Designing a minibinder against ribonuclease VapC

The target is ribonuclease VapC from Candidatus Uhrbacteria, possibly a single domain of it.

Target sequence: MTYLLDTDVVIDHLRKRQRLHDEVIATGCGISMLSWGELAYGAQKSSFPETSMAVVDDFLRENGVALVELSREIMRAYAHERARLEKKGEGLDQFDLLIAATALAHSLILVTRNTKHFSRIEGLRLAGE

Starting binder sequence: MLSPSEKERKQIFEVSAEYLEKNGEKELLEILEKAKNMGDEAAKDALYSAGYYFDEKAENEDSSSFDEDELDDLFIALIALAEEINQ

Computed backbone of the complex, before any changes:
């Protein structure tokens, strides 16, 4: 597994707005449990929750997308970055910090539409897909 | 949940038909009504056509009686139904 997909790139792919590169999928990718939660919430809000949830589940299964669970290592990375950014007055949304911490703990490249936003995270590798 | 329920499938067609009728899309409505009882390439094409119609309307916020999120939901649902055909 090389890439961690942020929620926004998965949504863009599923909505046919901007497809993920075949190279990202073929090399190996995952989503954090936070992104899964956001995708599931979006499906529950949909006019067609069962169909929407099936679309999410099919995408993950068909493309071999790993679900990355929370761990102490992820939470340590989260705590470290949160404290560092708060000292600088540069706090980030907690979901974004946990997604970034997942990528840091697993040495993954985060694929996101919002590279400027995540550039404040020290040591995080980014791809603007 | 690996596929939509029959209730939700029926709802997708009903809501789509409602929108198309209200907005005067008679030809697309007729094609979609034919598709709901079929599982062939013509039905697949009809579902894609309806789906992309709603996608286009979602991008043009000022042109519908539904909100953008509902149009996006119809788009995704119709595409999902189209992609189930011939699997």
């Amino acid at each position: 597994m090389t890439y961690l997909l942020d929620t926004d790139v998965v949504i863009d792919h599923l909505r046919k707005r901007q497809r993920l590169h075949d190279e990202v999928i073929a090399t190996g990718c995952g989503i954090s449990m936070l992104s899964w939660g956001e995708l599931a919430y979006g499906a529950q809000k949909s006019s067609f929750p069962e169909t929407s949830m099936a679309v999410v589940d099919d995408f993950l299964r068909e493309n071999g997308v790993a679900l990355v669970e929370l761990s102490r290592e992820i939470m340590r990375a989260y705590a470290h970055e949160r404290a560092r950014l708060e000292k600088k007055g540069e706090g980030l949304d907690q979901f974004d910090l946990l997604i970034a911490a997942t990528a840091l703990a697993h040495s993954l490249i985060l694929v996101t539409r919002n590279t400027k936003h995540f550039s404040r995270i020290e040591g995080l590798r980014l791809a603007g897909e | 949940m690996l596929s939509p329920s029959e209730k939700e499938r029926k709802q997708i067609f009903e809501v789509s038909a409602e929108y198309l009728e209200k907005n005067g899309e008679k030809e697309l409505l007729e094609i979609l009504e034919k598709a709901k009882n079929m599982g062939d390439e013509a039905a697949k094409d009809a579902l894609y056509s309806a789906g992309y119609y709603f996608d286009e309307k979602a991008e043009n916020e000022d042109s519908s009686s539904f909100d953008e999120d509902e149009l996006d939901d119809l788009f995704i649902a119709l595409i999902a139904l189209a992609e189930e055909i011939n699997q």

All structures and binding effects described here are computed predictions, not measurements made in a laboratory.

1. Are p.Pro4Val, p.Val15Thr and p.Asp55Gln, made together in the starting binder, harmful or helpful? Very helpful, according to the prediction, and this variant becomes the running best. In binder helix 3, Asp55 forms a salt bridge with target Arg17, whereas neutral Gln55 hydrogen-bonds to the backbone of target Arg15. Binder Val4 rests on target Thr51 as proline does, and position 15 still only grazes target Phe48. The new bond may explain the gain, but no replacement is tested alone.

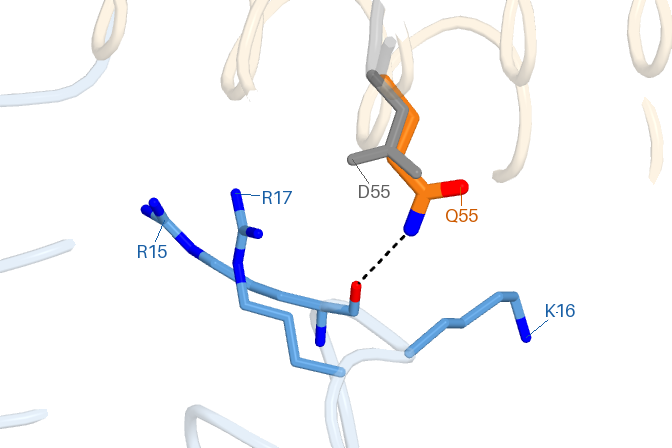
Binder p.Asp55Gln beside target Arg15, Lys16 and Arg17, with the old side chain gray, the new one orange and the target's residues blue. Each close-up shows one of several predicted models, with close polar atoms joined by dashes; the text goes by what most predictions agree on, which may be fewer bonds.

2. How do p.Leu2Met, p.Thr15Ser and p.Glu59Gln affect the binder compared with the running best? The variant is predicted to underperform it and is dropped. Leu2, in the binder's opening loop, lies against target Ala54, Val55 and Asp58, while methionine misses Ala54. Removing the charge at binder position 59 ends its salt bridge with target Arg17. Either loss could matter, whereas binder Ser15 remains peripheral.

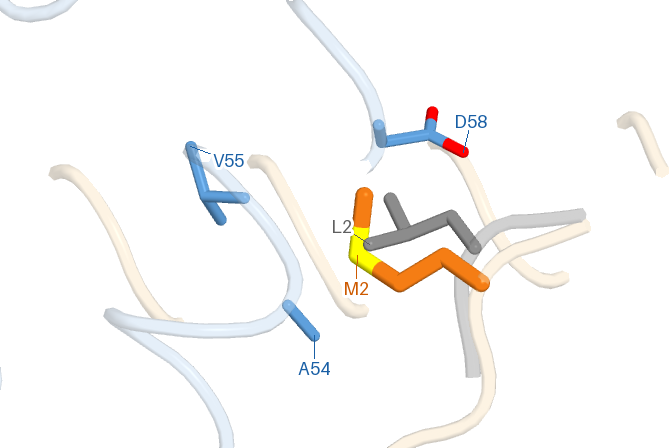
Binder p.Leu2Met with target Ala54, Val55 and Asp58.

3. True or false: the variant with p.Gln55Met, p.Asp72Glu and p.Asp73Tyr is predicted to bind less tightly than the running best. True, it is predicted to bind far less tightly. It cannot be placed reliably on the target, so its contacts are unknown. In the running best, Asp73 of helix 4 nestles against target Ser46, Ser47 and Phe48 and hydrogen-bonds to Ser47, a niche that may be too small for tyrosine. Methionine also cannot make binder Gln55's side-chain hydrogen bond, and Glu72 lengthens the acid that pairs with target Arg15 and Arg17.

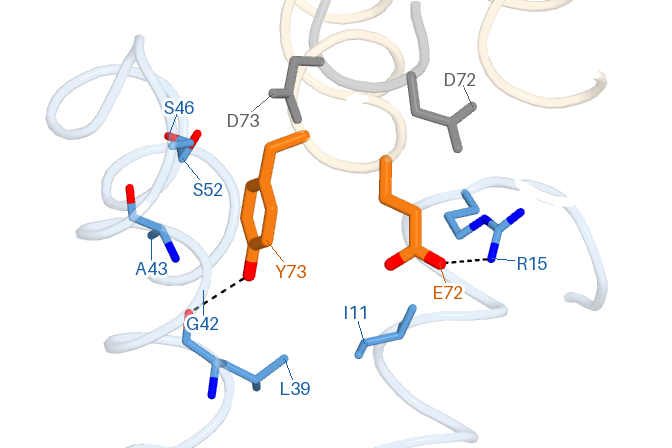
Binder p.Asp73Tyr and p.Asp72Glu among target residues including Arg15, Leu39, Gly42, Ala43 and Ser46.

4. Do p.Lys7Glu, p.Thr15Ala and p.Asp40Asn damage the interface? Yes, modelled binding suffers. Lys7 in binder helix 1 pairs with target Glu50, and reversing its charge removes that salt bridge. Binder position 15 stays marginal, and position 40 has no lasting contact either way. Binder Gln55's hydrogen bond and Glu59's salt bridge also vanish, so the damage may extend beyond the replaced sites.

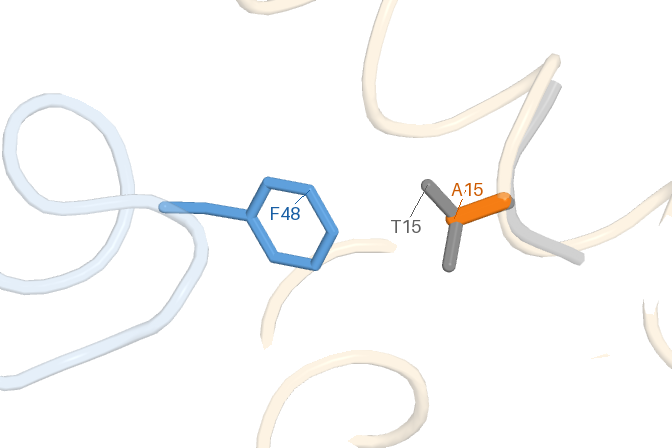
Binder p.Thr15Ala near target Phe48.

5. Is there any binding benefit from p.Leu2Val, p.Ser3Glu and p.Gln11Phe? None; the set is a predicted liability. Binder Val2 keeps leucine's partners, and Glu3 gives up only a faint touch on target Ala54. In helix 1, Phe11 lies against target Phe48 as glutamine does, but its ring cannot hydrogen-bond to the backbone of target Ser47. That loss may contribute, although these contacts do not settle the cause.

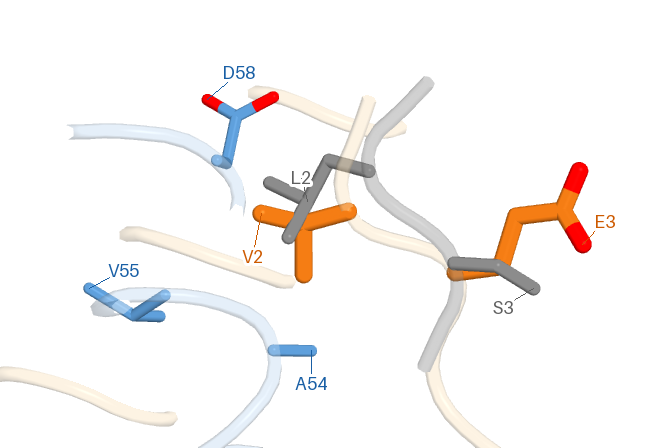
Binder p.Leu2Val and p.Ser3Glu with target Ala54, Val55 and Asp58.

6. Are p.Leu2Lys, p.Ser5Gln and p.Glu8Tyr harmful or helpful? Very harmful, the prediction suggests, and no trustworthy arrangement of the complex emerges. In the running best, Glu8 hydrogen-bonds to the backbone of target Glu50 and Thr51 and to the Thr51 side chain, despite Glu50's like charge nearby. A carboxylate suits such a cluster of donors, and tyrosine probably cannot substitute. Binder Leu2's packing and Ser5's hydrogen bond to target Glu50 are also at stake.

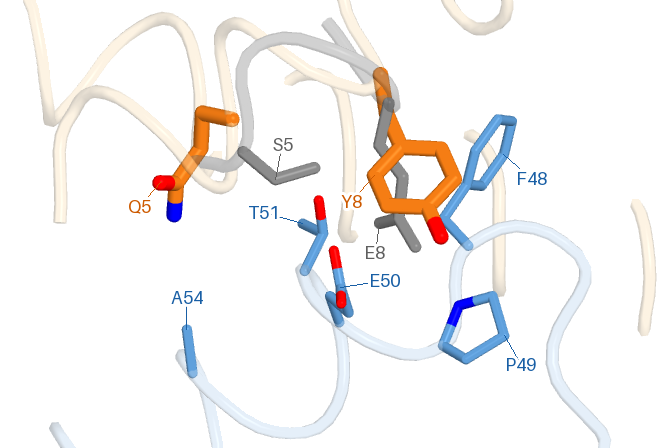
Binder p.Glu8Tyr and p.Ser5Gln with target Phe48, Pro49, Glu50, Thr51 and Ala54.

7. How does a binder with p.Lys7Val, p.Glu70Leu and p.Phe75Asp compare with the running best? It is predicted to bind less well. Phe75 in binder helix 4 lies against target Arg15 and Lys16, whose long side chains offer hydrocarbon surface as well as charge. Short Asp75 hardly reaches them, despite its complementary charge. Binder Val7 forfeits the salt bridge to target Glu50, and Glu59 loses its own to Arg17. Binder position 70 just brushes target Ser47 either way.

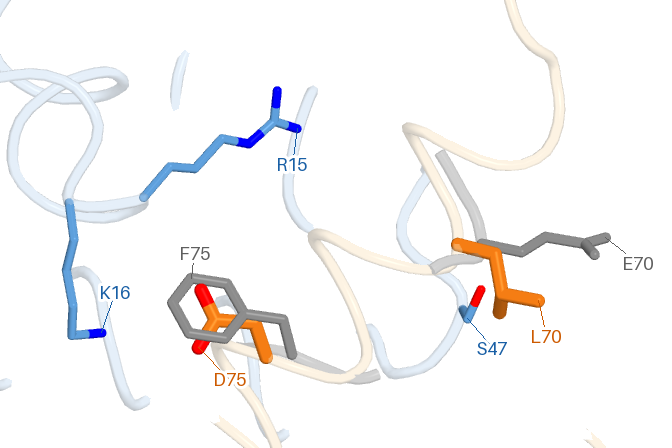
Binder p.Phe75Asp and p.Glu70Leu with target Arg15, Lys16 and Ser47.

8. True or false: p.Leu2Lys, p.Ser5Leu and p.Thr15Ala together loosen modelled binding relative to the running best. True, weaker binding is expected. Binder Lys2 leaves the patch that leucine covers, although neighbouring Met1 moves onto target Ala54 and Asp58. Binder Leu5 trades serine's hydrogen bond to target Glu50 for packing on Thr51, while Ala15 remains marginal. The rearranged loop apparently does not repay these losses and that of binder Glu59's salt bridge.

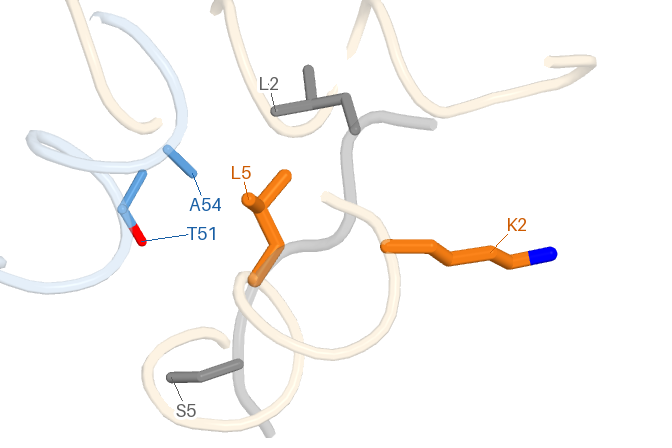
Binder p.Leu2Lys and p.Ser5Leu near target Thr51 and Ala54, with the old binder superimposed on the new pose.

9. Can you tell whether p.Ser5Asn, p.Ile12Leu and p.Tyr52Leu damage the interface? They do, and the predicted damage is large. Binder Asn5 loses hold of target Glu50, and Leu52 in helix 3 lacks tyrosine's contact with target Lys16. Binder Leu12 still meets target Phe48, but the unchanged Leu2 comes off its patch. A differently branched side chain at position 12 might shift helix 1, though the other replacements could equally be responsible.

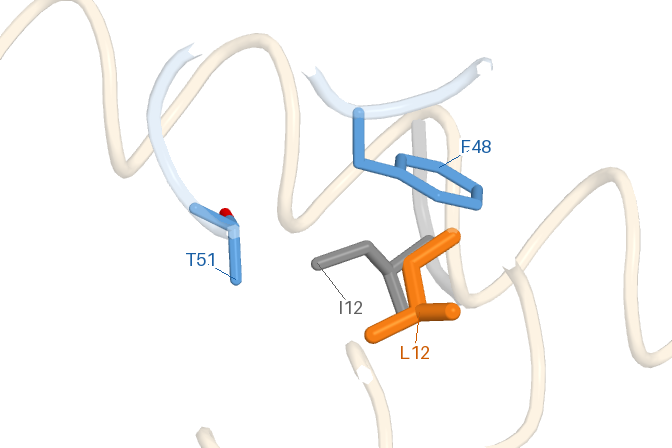
Binder p.Ile12Leu with target Phe48 and Thr51.

10. Does binding gain anything from p.Ile12Ser, p.Phe75Ile and p.Ile79Trp? No, they are a severe liability in the model. Small, polar Ser12 on the binder scarcely reaches target Phe48, and Ile75 loses the ring's contacts with target Arg15 and Lys16. Binder Trp79 leans on Lys16 more than isoleucine does, but this seems poor compensation for thinner packing at both sites.

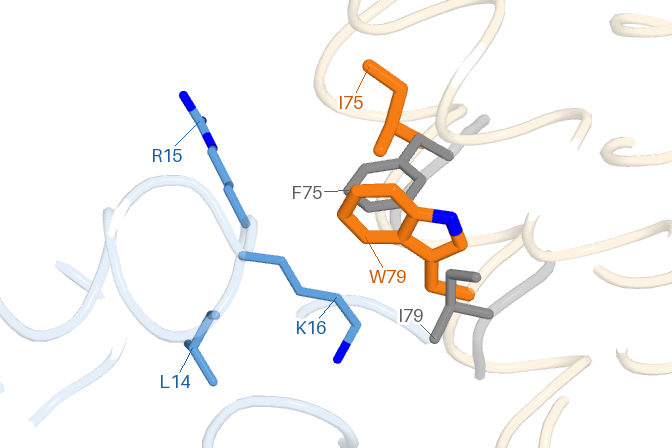
Binder p.Ile79Trp and p.Phe75Ile with target Leu14, Arg15 and Lys16.

11. Are p.Ile12Val, p.Glu70Asp and p.Phe75Asn harmful or helpful? Strongly harmful, by prediction. Binder Val12 still touches target Phe48, and Asp70 even gains a hydrogen bond to target Ser47. However, binder Asn75 only skims target Arg15, and Leu2 slips off target Val55 and Asp58. Losing the broad ring at position 75 is again a plausible cause.

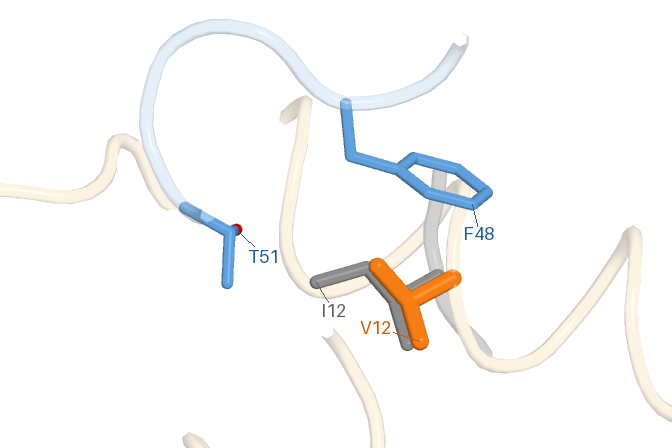
Binder p.Ile12Val with target Phe48 and Thr51.

12. How do p.Leu2Val, p.Glu8Asn and p.Phe75Glu fare against the running best? They are expected to fall far short, and the variant has no dependable modelled position on the target. Binder Asn8 is shorter than glutamate and uncharged, so it may miss the hydrogen bonds to target Glu50 and Thr51. Glu75 removes the binder's aromatic ring as well. Val2 seems a weaker suspect, since it preserves its packing in step 5.

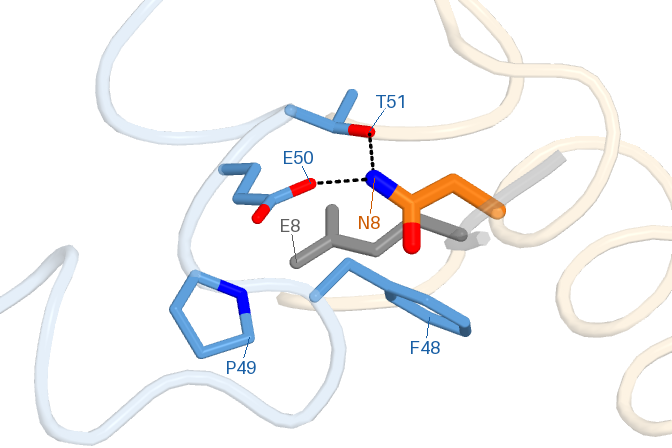
Binder p.Glu8Asn with target Phe48, Pro49, Glu50 and Thr51.

13. True or false: the variant with p.Val4Ile, p.Gln11Arg and p.Ala77Arg is expected to bind less tightly than the running best. True, and by a wide predicted margin, with its placement too uncertain to show contacts. In the running best, Gln11 and Ala77 both touch target Phe48, while Val4 touches target Thr51. Long, charged arginines may crowd Phe48, especially where a small alanine sits in helix 4.

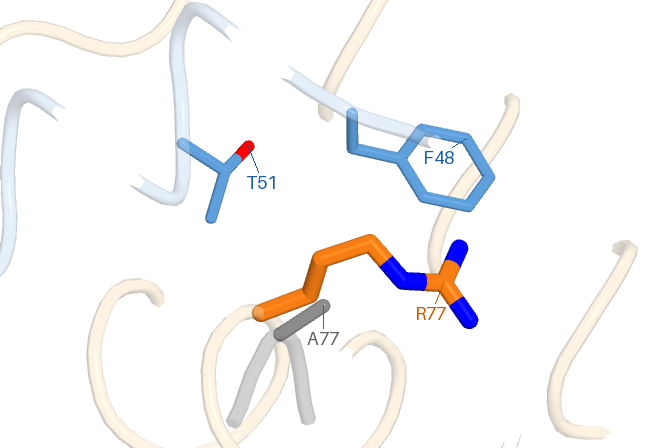
Binder p.Ala77Arg with target Phe48 and Thr51.

14. Would p.Tyr52Arg, p.Glu59Lys and p.Asp73Ser damage the interface? Yes, computed binding suffers badly. Binder Arg52 and Lys59 lose their predecessors' contacts with target Lys16 and Arg17, respectively, plausibly through repulsion between positive charges. Binder Ser73 keeps touching target Phe48 but lacks aspartate's hydrogen bonds to Ser47. Together with step 3, this suggests that position 73 needs more than simply a small side chain.

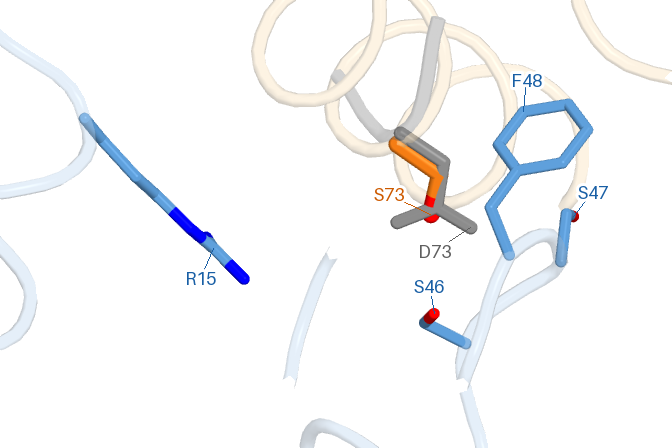
Binder p.Asp73Ser with target Arg15, Ser46, Ser47 and Phe48.

15. Is there any binding benefit from p.Glu59Asp, p.Glu68Leu and p.Leu74Tyr? Neither benefit nor harm is predicted, so the running best stays. Binder Asp59 preserves the salt bridge to target Arg17, and position 68 makes no stable contact before or after. Binder Tyr74 takes over leucine's packing on target Phe48. Each replacement roughly maintains the old role, which fits the outcome.

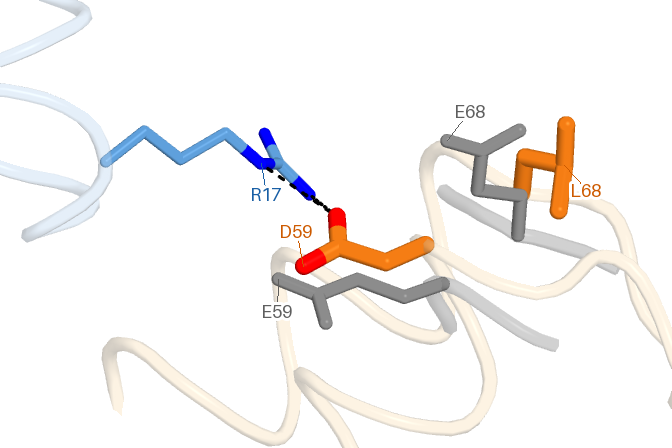
Binder p.Glu59Asp and p.Glu68Leu with target Arg17.

16. Are p.Gln55Glu, p.Glu68Arg and p.Leu74Phe harmful or helpful? Harmful, it appears from the model. Binder Glu55 loses the hydrogen bond to target Arg15's backbone, perhaps because it lacks glutamine's amide donor, an idea that also fits aspartate and methionine here. Binder Arg68 touches target Arg17 but brings like charges together. Binder Phe74 keeps the contact with target Phe48, while Leu2 loses part of its patch.

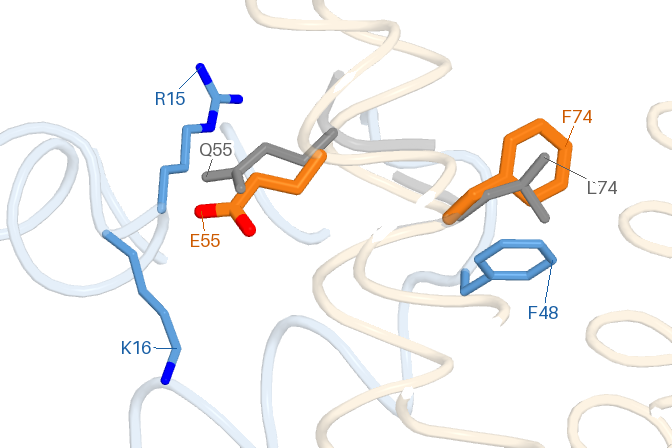
Binder p.Gln55Glu and p.Leu74Phe with target Arg15, Lys16 and Phe48.

17. How does the variant with p.Leu2Glu, p.Phe75Tyr and p.Ala77Ile compare with the running best? It is predicted to underperform. Binder Glu2 abandons leucine's patch, which includes the like-charged target Asp58, and Tyr75 keeps target Lys16 but not Arg15. Bulkier Ile77 reaches target Thr51 as well as Phe48. Yet binder Gln55 and Glu59 lose their polar links to the target, so the added bulk may shift the fit.

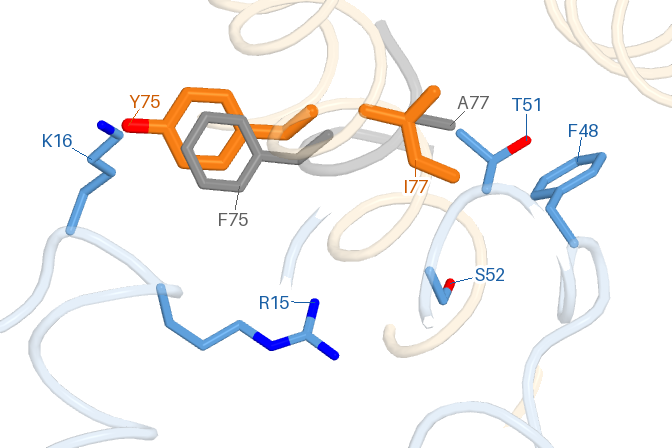
Binder p.Ala77Ile and p.Phe75Tyr with target Arg15, Lys16, Phe48, Thr51 and Ser52.

18. True or false: the variant with p.Gln11Glu, p.Asp72Tyr and p.Ala77Gly is predicted to bind less tightly than the running best. False; it is predicted to bind more tightly and becomes the running best. Binder Tyr72 lies against target Arg15 and Arg17 in place of aspartate's salt bridges, while Asp69 now pairs with Arg15. Binder Glu11 keeps target Phe48 but loses the bond to Ser47, and Gly77 leaves Phe48, only brushing Thr51. Binder Asp73 adds a hydrogen bond to target Ser46, and Ile76 moves from target Arg15 to Leu14. Helix 4 may settle more snugly, though no single replacement can be credited.

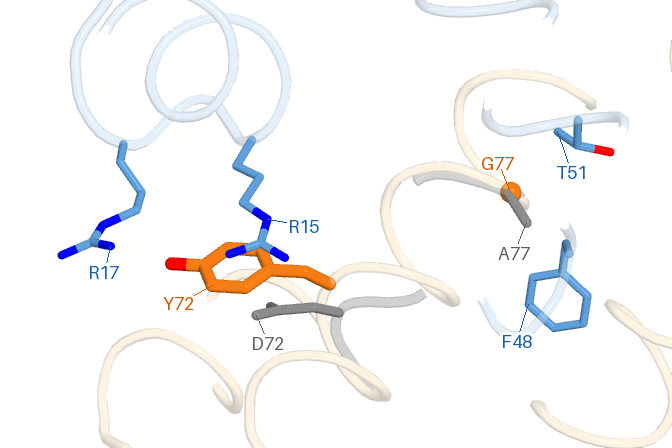
Binder p.Asp72Tyr and p.Ala77Gly with target Arg15, Arg17, Phe48 and Thr51.

The best design overall carries the replacements from steps 1 and 18. It is predicted to bind far better than the starting binder, and its interface is modelled with confidence.

Final binder sequence: MLSVSEKERKEIFETSAEYLEKNGEKELLEILEKAKNMGDEAAKDALYSAGYYFQEKAENEDSSSFDEDELYDLFIGLIALAEEINQ

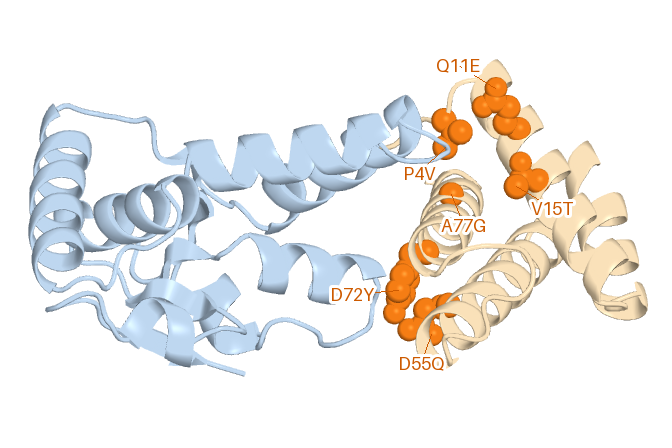
The whole final complex, with the target pale blue, the binder pale orange and side chains that differ from the start as orange spheres.

Because replacements always come in groups, the lessons for individual positions are inferences. Around target Phe48, the predictions favor packing from binder Ile12, Leu74 and Glu11, with tyrosine apparently tolerated at 74 and a very small residue preferred at 77. They favor carboxylates at binder positions 8 and 73, accepting hydrogen bonds from target Glu50 and Thr51 and from Ser46 and Ser47, respectively. In the binder's opening loop, they favor Ser5 bonding to target Glu50 and Leu2 covering target Ala54, Val55 and Asp58.

Along target Arg15, Lys16 and Arg17, the predictions favor aromatic rings at binder positions 72 and 75, an amide at 55 to bond with the backbone, and an acid at 69, with Ile76 packing on target Leu14 and Val55. Keeping an acid at binder position 59 and Lys7 also looks prudent. The predictions disfavor positive charges facing the target's basic stretch, bulk at binder positions 73 and 77, charged residues at 2, and giving up Glu8, Ile12 or Phe75.